# Minibinder mutants against the 4Fe-4S cluster-binding subunit of molybdopterin oxidoreductase

Target, molybdopterin oxidoreductase 4Fe-4S cluster-binding subunit: MIKKLTCISCPIGCELTVYVEGDDIKVEGNRCPRGFEYAKNEVTNPQRMLTISVKVENGVMDLVSARTDRPIPKKMLEEAISYIKGLKVQAPIKRGDIIVKDLLNTGANLIATRTVLKK

Starting minibinder, the first template: SDEFFKEFLKNHPALFDLAKEKLGLKGMTSREVFDKVFEMAQTPEGKNNPIVQQFMEDVEEHYEVSMEQ

Predicted structure:
């Protein structure tokens, strides 16, 4: 199997070609140190960190920035985004607060990356 | 890059909705909103706008998280 990827691990966006035969993986085209690991992860166990904003009730800002505290399966990103889009959290929210524990049973938490004070 | 923009847009629908509503950009495409907010961030007015600040901080966080593979 041959798979072509655009690397997102750096601003360069290297075009990678990944050759997969059974358990054997070869990667060509990486120019950055992380391009090889990116390509390998994408074909065997694609995992992604999620960054997103969450709606805030009674906050000085209408949204609080958040991220997962570990990567989640890439195939679950759309479901996670949809689930989080439907949430509303009560201010105050403090940087580091867990907004969602064990997001979609992935073992990852959604944590605030900024503080939003109460109005 | 275009790949970065597409991923950021997909992950941040509420942020784009907020920017369109609060910055008067409802007639723009998501790409135009993205580019306009970057432009606004270069002006004194934009640097003091909390929506522009939040948008740019979220862009930076998304970039940093992408580097953690």
């Amino acid at each position: 199997m041959i798979k072509k990827l655009t690397c997102i691990s750096c601003p360069i966006g290297c075009e990678l070609t990944v050759y997969v035969e059974g358990d054997d993986i070869k990667v060509e085209g990486n120019r950055c140190p992380r391009g090889f690991e990116y390509a390998k992860n994408e074909v065997t166990n694609p995992q992604r960190m999620l960054t997103i904003s969450v709606k805030v009730e009674n906050g000085v800002m209408d949204l609080v920035s958040a991220r997962t505290d570990r990567p989640i399966p890439k195939k679950m990103l759309e479901e996670a985004i949809s689930y989080i889009k439907g949430l509303k959290v009560q201010a105050p929210i403090k940087r580091g607060d867990i907004i969602v524990k064990d997001l979609l049973n992935t073992g990852a938490n959604l944590i605030a990356t900024r503080t939003v004070l109460k109005k | 890059s275009d790949e970065f923009f597409k991923e950021f847009l997909k992950n941040h629908p509420a942020l784009f909705d907020l920017a369109k509503e609060k910055l008067g950009l409802k007639g723009m495409t998501s790409r135009e909103v993205f580019d306009k907010v970057f432009e606004m961030a270069q002006t004194p007015e934009g640097k003091n706008n909390p929506i522009v600040q939040q948008f740019m901080e979220d862009v930076e966080e998304h970039y940093e998280v992408s580097m953690e593979q």

All structures and changes in binding were computed, and none was checked by experiment.

## Helix 2 and the target's Leu63 patch

According to the model, tyrosine in place of the binder's Leu18 likely had little effect on binding. Leucine had rested against the target's Asp62 and Leu63. The larger ring also reached target Met61, and binder Lys22 formed a salt bridge with target Asp62, but these additions brought no clear benefit. The template was kept.

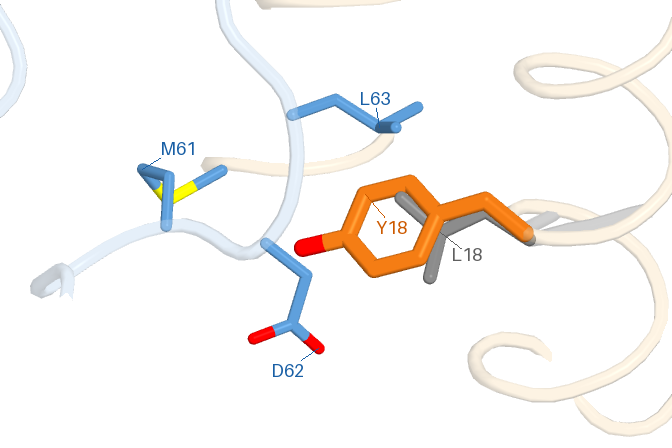
Tyrosine in place of Leu18 near target Met61, Asp62 and Leu63, with the old side chain gray, the new one orange and target residues blue. Each close-up shows one of several predicted models, with close polar atoms joined by dashes; the text counts only contacts that most of the models share.

Relative to the template, lysine in place of Ala14 made a much poorer predicted binder and was dropped. Lysine kept alanine's contact with target Leu63, reached target Lys85 and hydrogen-bonded to its backbone. Despite new hydrogen bonds elsewhere, binder Asn11 and Pro13 lost their packing against target Leu50 and Ile81, respectively. A positive charge was probably unwelcome so near the target's Lys55 and Lys85.

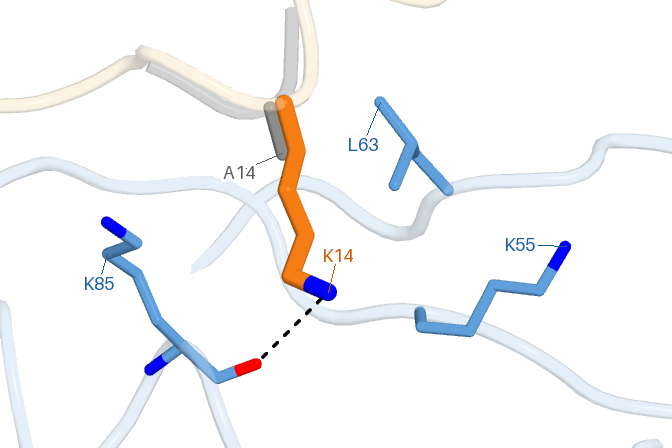
Lysine in place of Ala14, with target Lys55, Leu63 and Lys85.

## Helix 5 and the target's strands

Predicted affinity with leucine in place of Gln54 turned out about the same, so the template stayed. Glutamine had touched target Met61 and Leu63 and hydrogen-bonded to the Leu63 backbone. Leucine, whose side chain cannot form that bond, lay against target Met61 and Arg114, suggesting that the bond was replaceable.

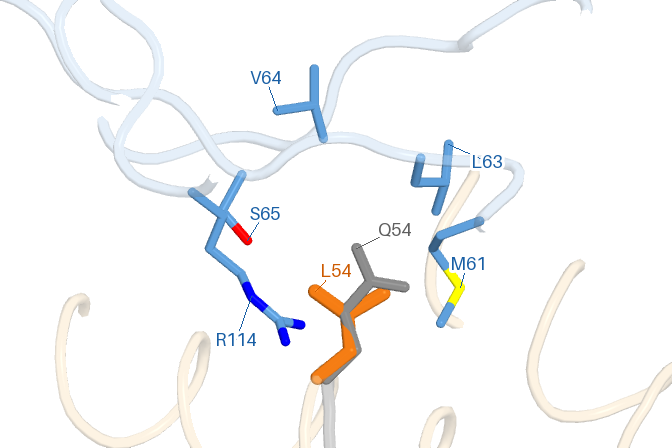
Leucine in place of Gln54, with target Met61, Leu63 and Arg114.

The model suggested that serine in place of Asp58 left binding essentially unchanged. Aspartate had hydrogen-bonded to target Ser53 and Ser65, whereas the shorter serine only grazed Ser53. Binder Glu61 traded its salt bridge with target Arg67 for a hydrogen bond to target Thr113, which may have compensated. The mutation was not retained.

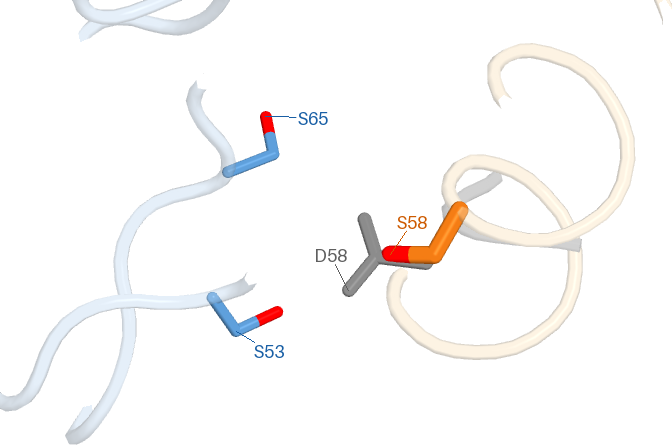
Serine in place of Asp58, with target Ser53 and Ser65.

## Helix 1 and neighboring contacts

Compared with the template, phenylalanine in place of Glu3, arginine in place of Lys10 and methionine in place of Asn11 together made a better predicted binder, which became the new template. Position 3 had no lasting target contact before or after, and arginine preserved lysine's salt bridge with target Glu78. Asparagine had touched target Leu50 and Ile81, while methionine lay against Leu50 and Leu77. A nonpolar chain plausibly suited those leucines, but no single mutation could be credited.

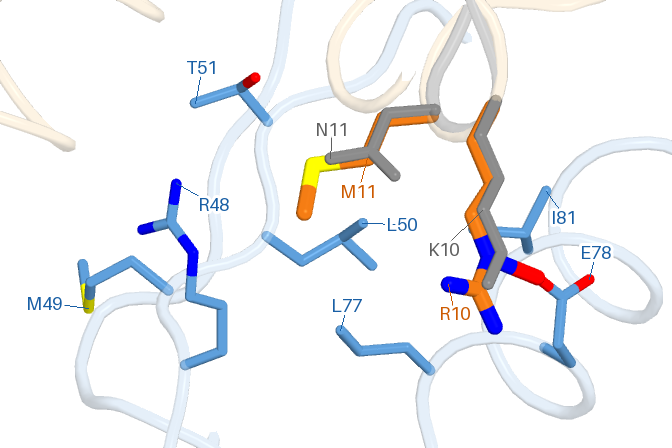
Methionine in place of Asn11 and arginine in place of Lys10, with target Leu50, Leu77, Glu78 and Ile81.

Computed affinity with phenylalanine in place of His62, in helix 5, came out largely unchanged. Histidine had hydrogen-bonded to target Thr51, which the nonpolar ring merely brushed. That bond appeared dispensable, and the template kept histidine.

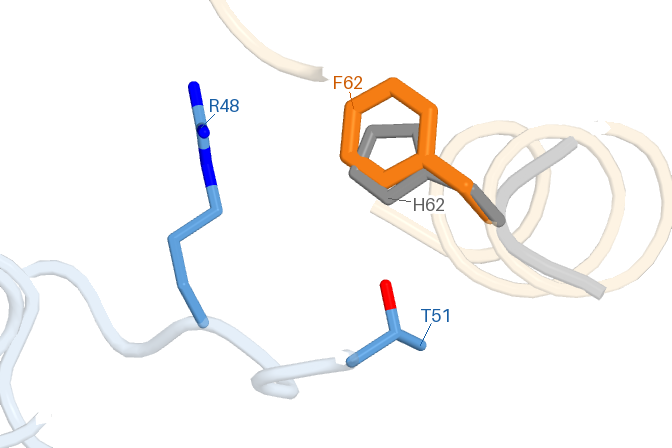
Phenylalanine in place of His62, with target Arg48 and Thr51.

By the model's account, leucine in place of Ala14, in helix 2, likely enhanced binding, and this mutant became the template. Alanine had reached only target Leu63, while leucine also met target Lys55 and Lys85. Lysines have long hydrocarbon stems, and leucine probably nestled against these without bringing the repelling charge that lysine had brought to this position.

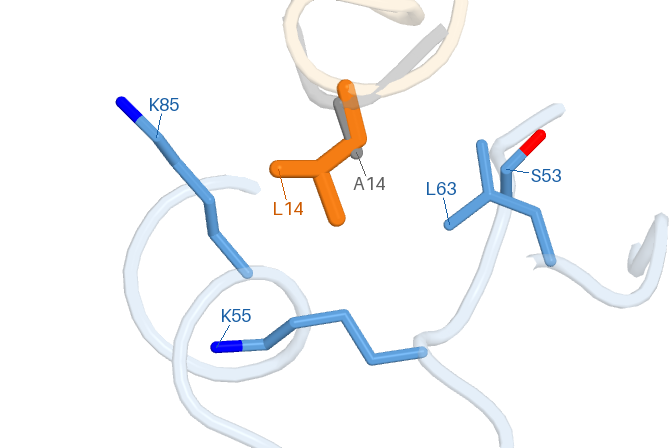
Leucine in place of Ala14, with target Lys55, Leu63 and Lys85.

Against this template, lysine in place of Arg10, lysine in place of Glu57 and serine in place of Gln69 gave a roughly equivalent predicted binder, which was not kept. Position 10 gave up its salt bridge with target Glu78 and touched Ile81 instead. Lys57 still lay against target Arg114, though without glutamate's salt bridge, and Ser69 lost glutamine's hydrogen bond to the target's Met49 backbone. These polar links may have been worth little, since water competes for exposed charges.

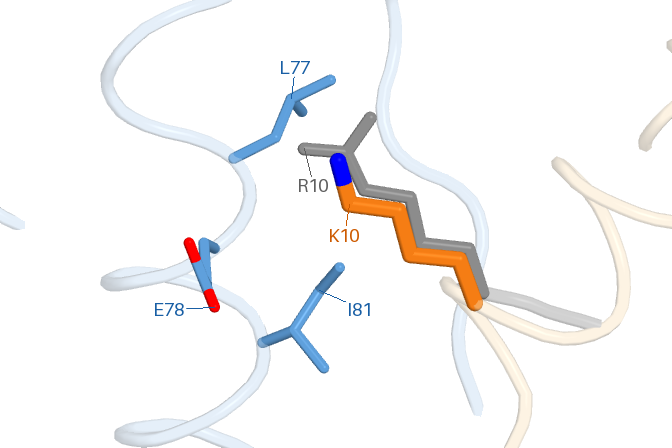
Lysine in place of Arg10, with target Leu77, Glu78 and Ile81.

Predicted affinity with asparagine back in place of Met11 proved about the same, and methionine stayed. Asparagine kept target Leu50, lost Leu77 and hydrogen-bonded to the target's Thr51 backbone. Salt bridges from binder Glu7 and Arg10 to target Arg48 and Glu78 also disappeared. With Leu14 present, methionine was apparently not essential, leaving the source of the triple mutant's earlier gain unresolved.

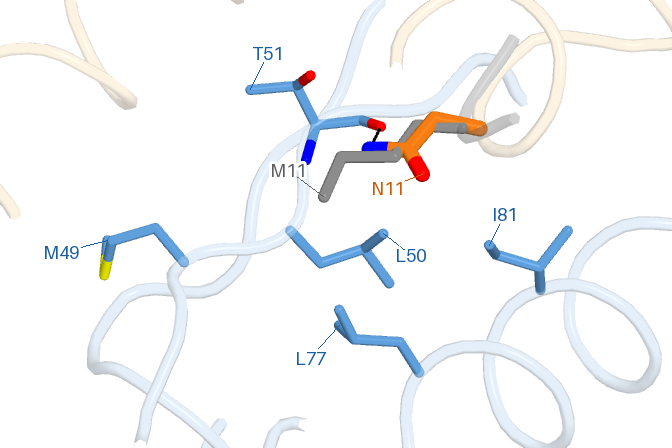
Asparagine in place of Met11, with target Leu50, Thr51 and Leu77.

## Along helix 5

The model indicated that glutamate in place of Gln54 likely made little difference to binding. Glutamine's contact with target Met61 and its bond to the Leu63 backbone gave way to contact with target Arg114, without a salt bridge despite the opposite charges. As with leucine, the position appeared tolerant. The template was unchanged.

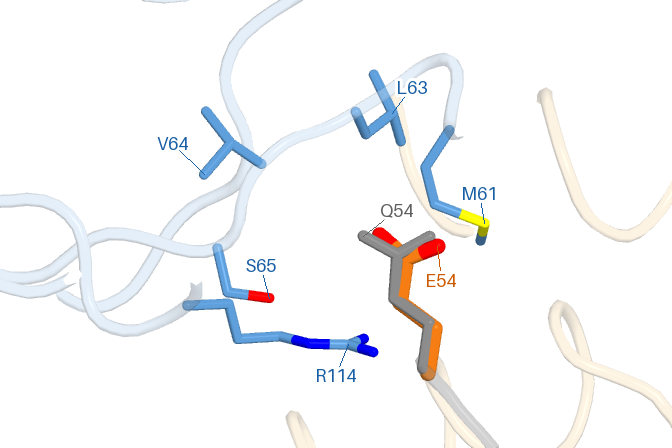
Glutamate in place of Gln54, with target Met61, Leu63 and Arg114.

Relative to the template, proline in place of Val65 made a far poorer predicted binder and was discarded. Valine had sat against target Met49, Thr51 and Arg67, whereas proline made no stable contact. Binder Glu7 and Glu68 lost their salt bridges to target Arg48 and Arg67, and binder Gln69 lost its bond to target Met49. Proline lacks the backbone NH that a helix needs, so it may have distorted helix 5 besides removing valine's packing.

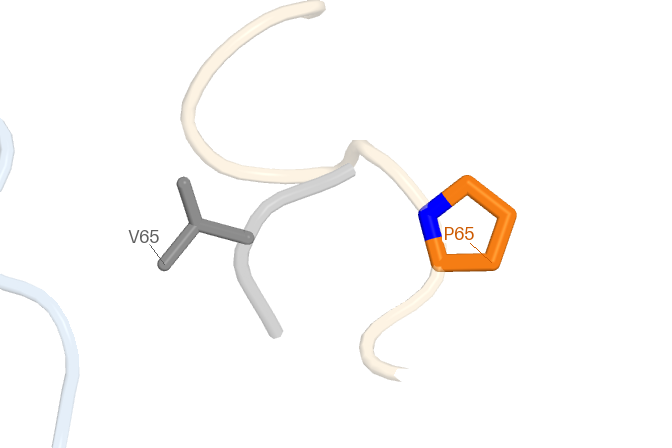
Proline in place of Val65, with the old binder laid onto the new pose and no target residue near enough to draw.

Modelled affinity with asparagine in place of His62 turned out nearly unchanged, and histidine remained. Asparagine preserved the hydrogen bond to target Thr51 and packed against it, although binder Val65 lost contact with that threonine. Since phenylalanine had fared similarly without the bond, this position seemed to demand little.

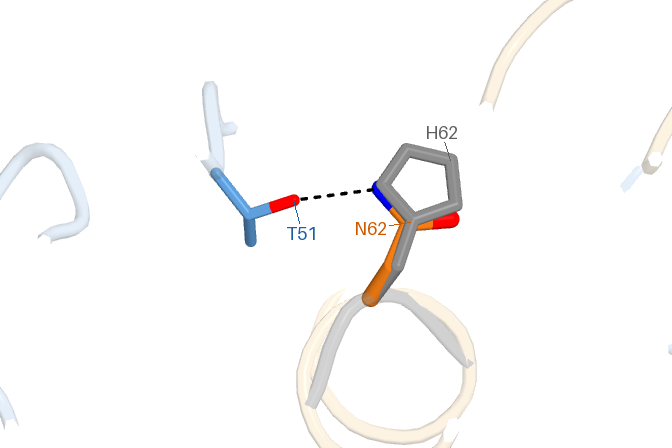
Asparagine in place of His62 beside target Thr51, with the old binder laid onto the new pose.

## Across the binding face

From the model's predictions, methionine in place of Leu18 likely had no real effect on binding. It kept leucine's contact with target Leu63 but lost Asp62. Leucine, tyrosine and methionine all touched Leu63, so various sizeable hydrophobic side chains appeared to serve. Leucine was retained.

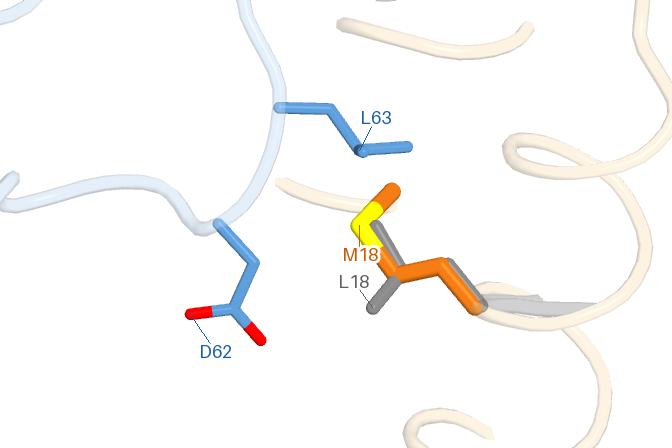
Methionine in place of Leu18, with target Asp62 and Leu63.

Next to the template, tyrosine in place of Glu7, serine in place of Met11 and valine in place of Leu14 made a much poorer predicted binder, which was dropped. Position 7 exchanged its salt bridge with target Arg48 for a hydrogen bond to target Lys74. Serine bonded to the target's Thr51 backbone but left Leu50 and Leu77, while valine kept leucine's partners. The unmutated binder His12 lost its hydrogen bonds to the side chain and backbone of target Thr51. Smaller side chains on either side of His12 may have unsettled its loop, though the mutations' effects could not be separated.

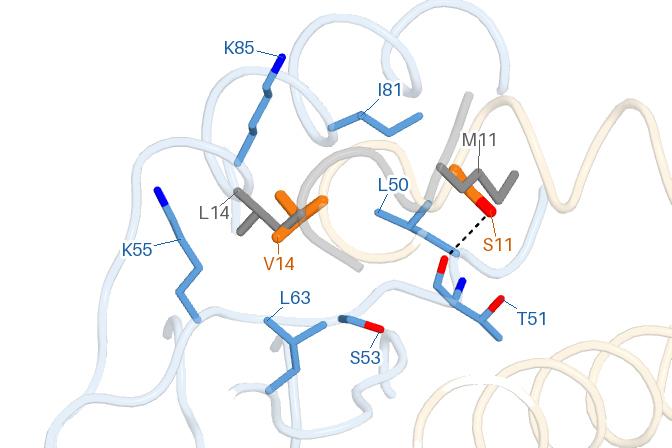
Serine in place of Met11 and valine in place of Leu14, with target Leu50, Thr51, Lys55, Leu63 and Lys85.

Expected affinity with threonine in place of Glu68 came out about the same, so glutamate stayed. Its salt bridge with target Arg67 vanished, and threonine found no lasting partner. This pairing near the binder's end apparently contributed little.

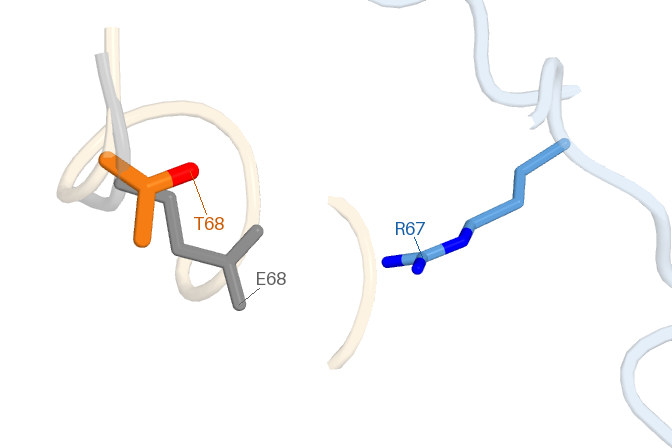
Threonine in place of Glu68, with target Arg67.

According to the model, asparagine in place of Arg10, methionine in place of Ile51 and lysine in place of Glu61 together likely left binding much as it was. Asn10 replaced the salt bridge to target Glu78 with a hydrogen bond, and binder Met51 lost isoleucine's faint contact with target Met61. Lys61 gave up glutamate's pairing with target Arg67 and bonded to target Ser65 and the Thr113 backbone. Polar gains and losses may have balanced, and the template was kept.

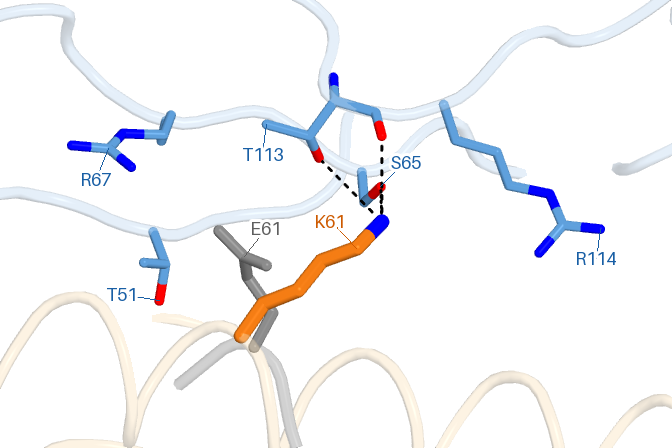
Lysine in place of Glu61, with target Ser65, Arg67 and Thr113.

## The interface as a whole

The best design carried phenylalanine in place of Glu3, arginine in place of Lys10, methionine in place of Asn11 and leucine in place of Ala14. It was predicted to bind far better than the starting minibinder, with a confidently modelled interface.

Final sequence: SDFFFKEFLRMHPLLFDLAKEKLGLKGMTSREVFDKVFEMAQTPEGKNNPIVQQFMEDVEEHYEVSMEQ

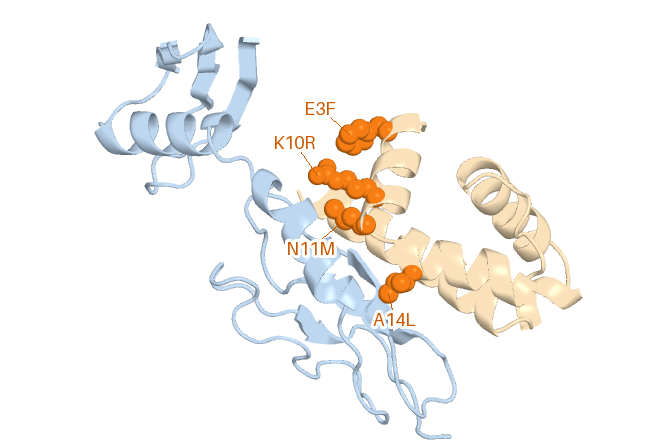
The final complex, with the target pale blue, the binder pale orange and side chains that differ from the start as orange spheres.

The predictions favored a binder seated mainly by nonpolar packing. The clearest preference was for leucine at binder position 14, among target Lys55, Leu63 and Lys85. Beside it, the favored design had Pro13 against target Ile81 and Lys85, and a sizeable hydrophobic residue at position 18 against target Leu63. Binder His12, never mutated, bonded to target Thr51, while methionine or asparagine at position 11 covered target Leu50. At the other end, valine at position 65 of an unbroken helix met target Met49, Thr51 and Arg67.

Binder positions 54, 58, 62 and 68 tolerated losing their polar bonds, and the salt bridges at 10, 57 and 61 appeared replaceable within combined mutants. The predictions argued against lysine at position 14, proline at position 65, and the combination of Tyr7, Ser11 and Val14 that cost the binder's His12 its hydrogen bonds to the target's Thr51.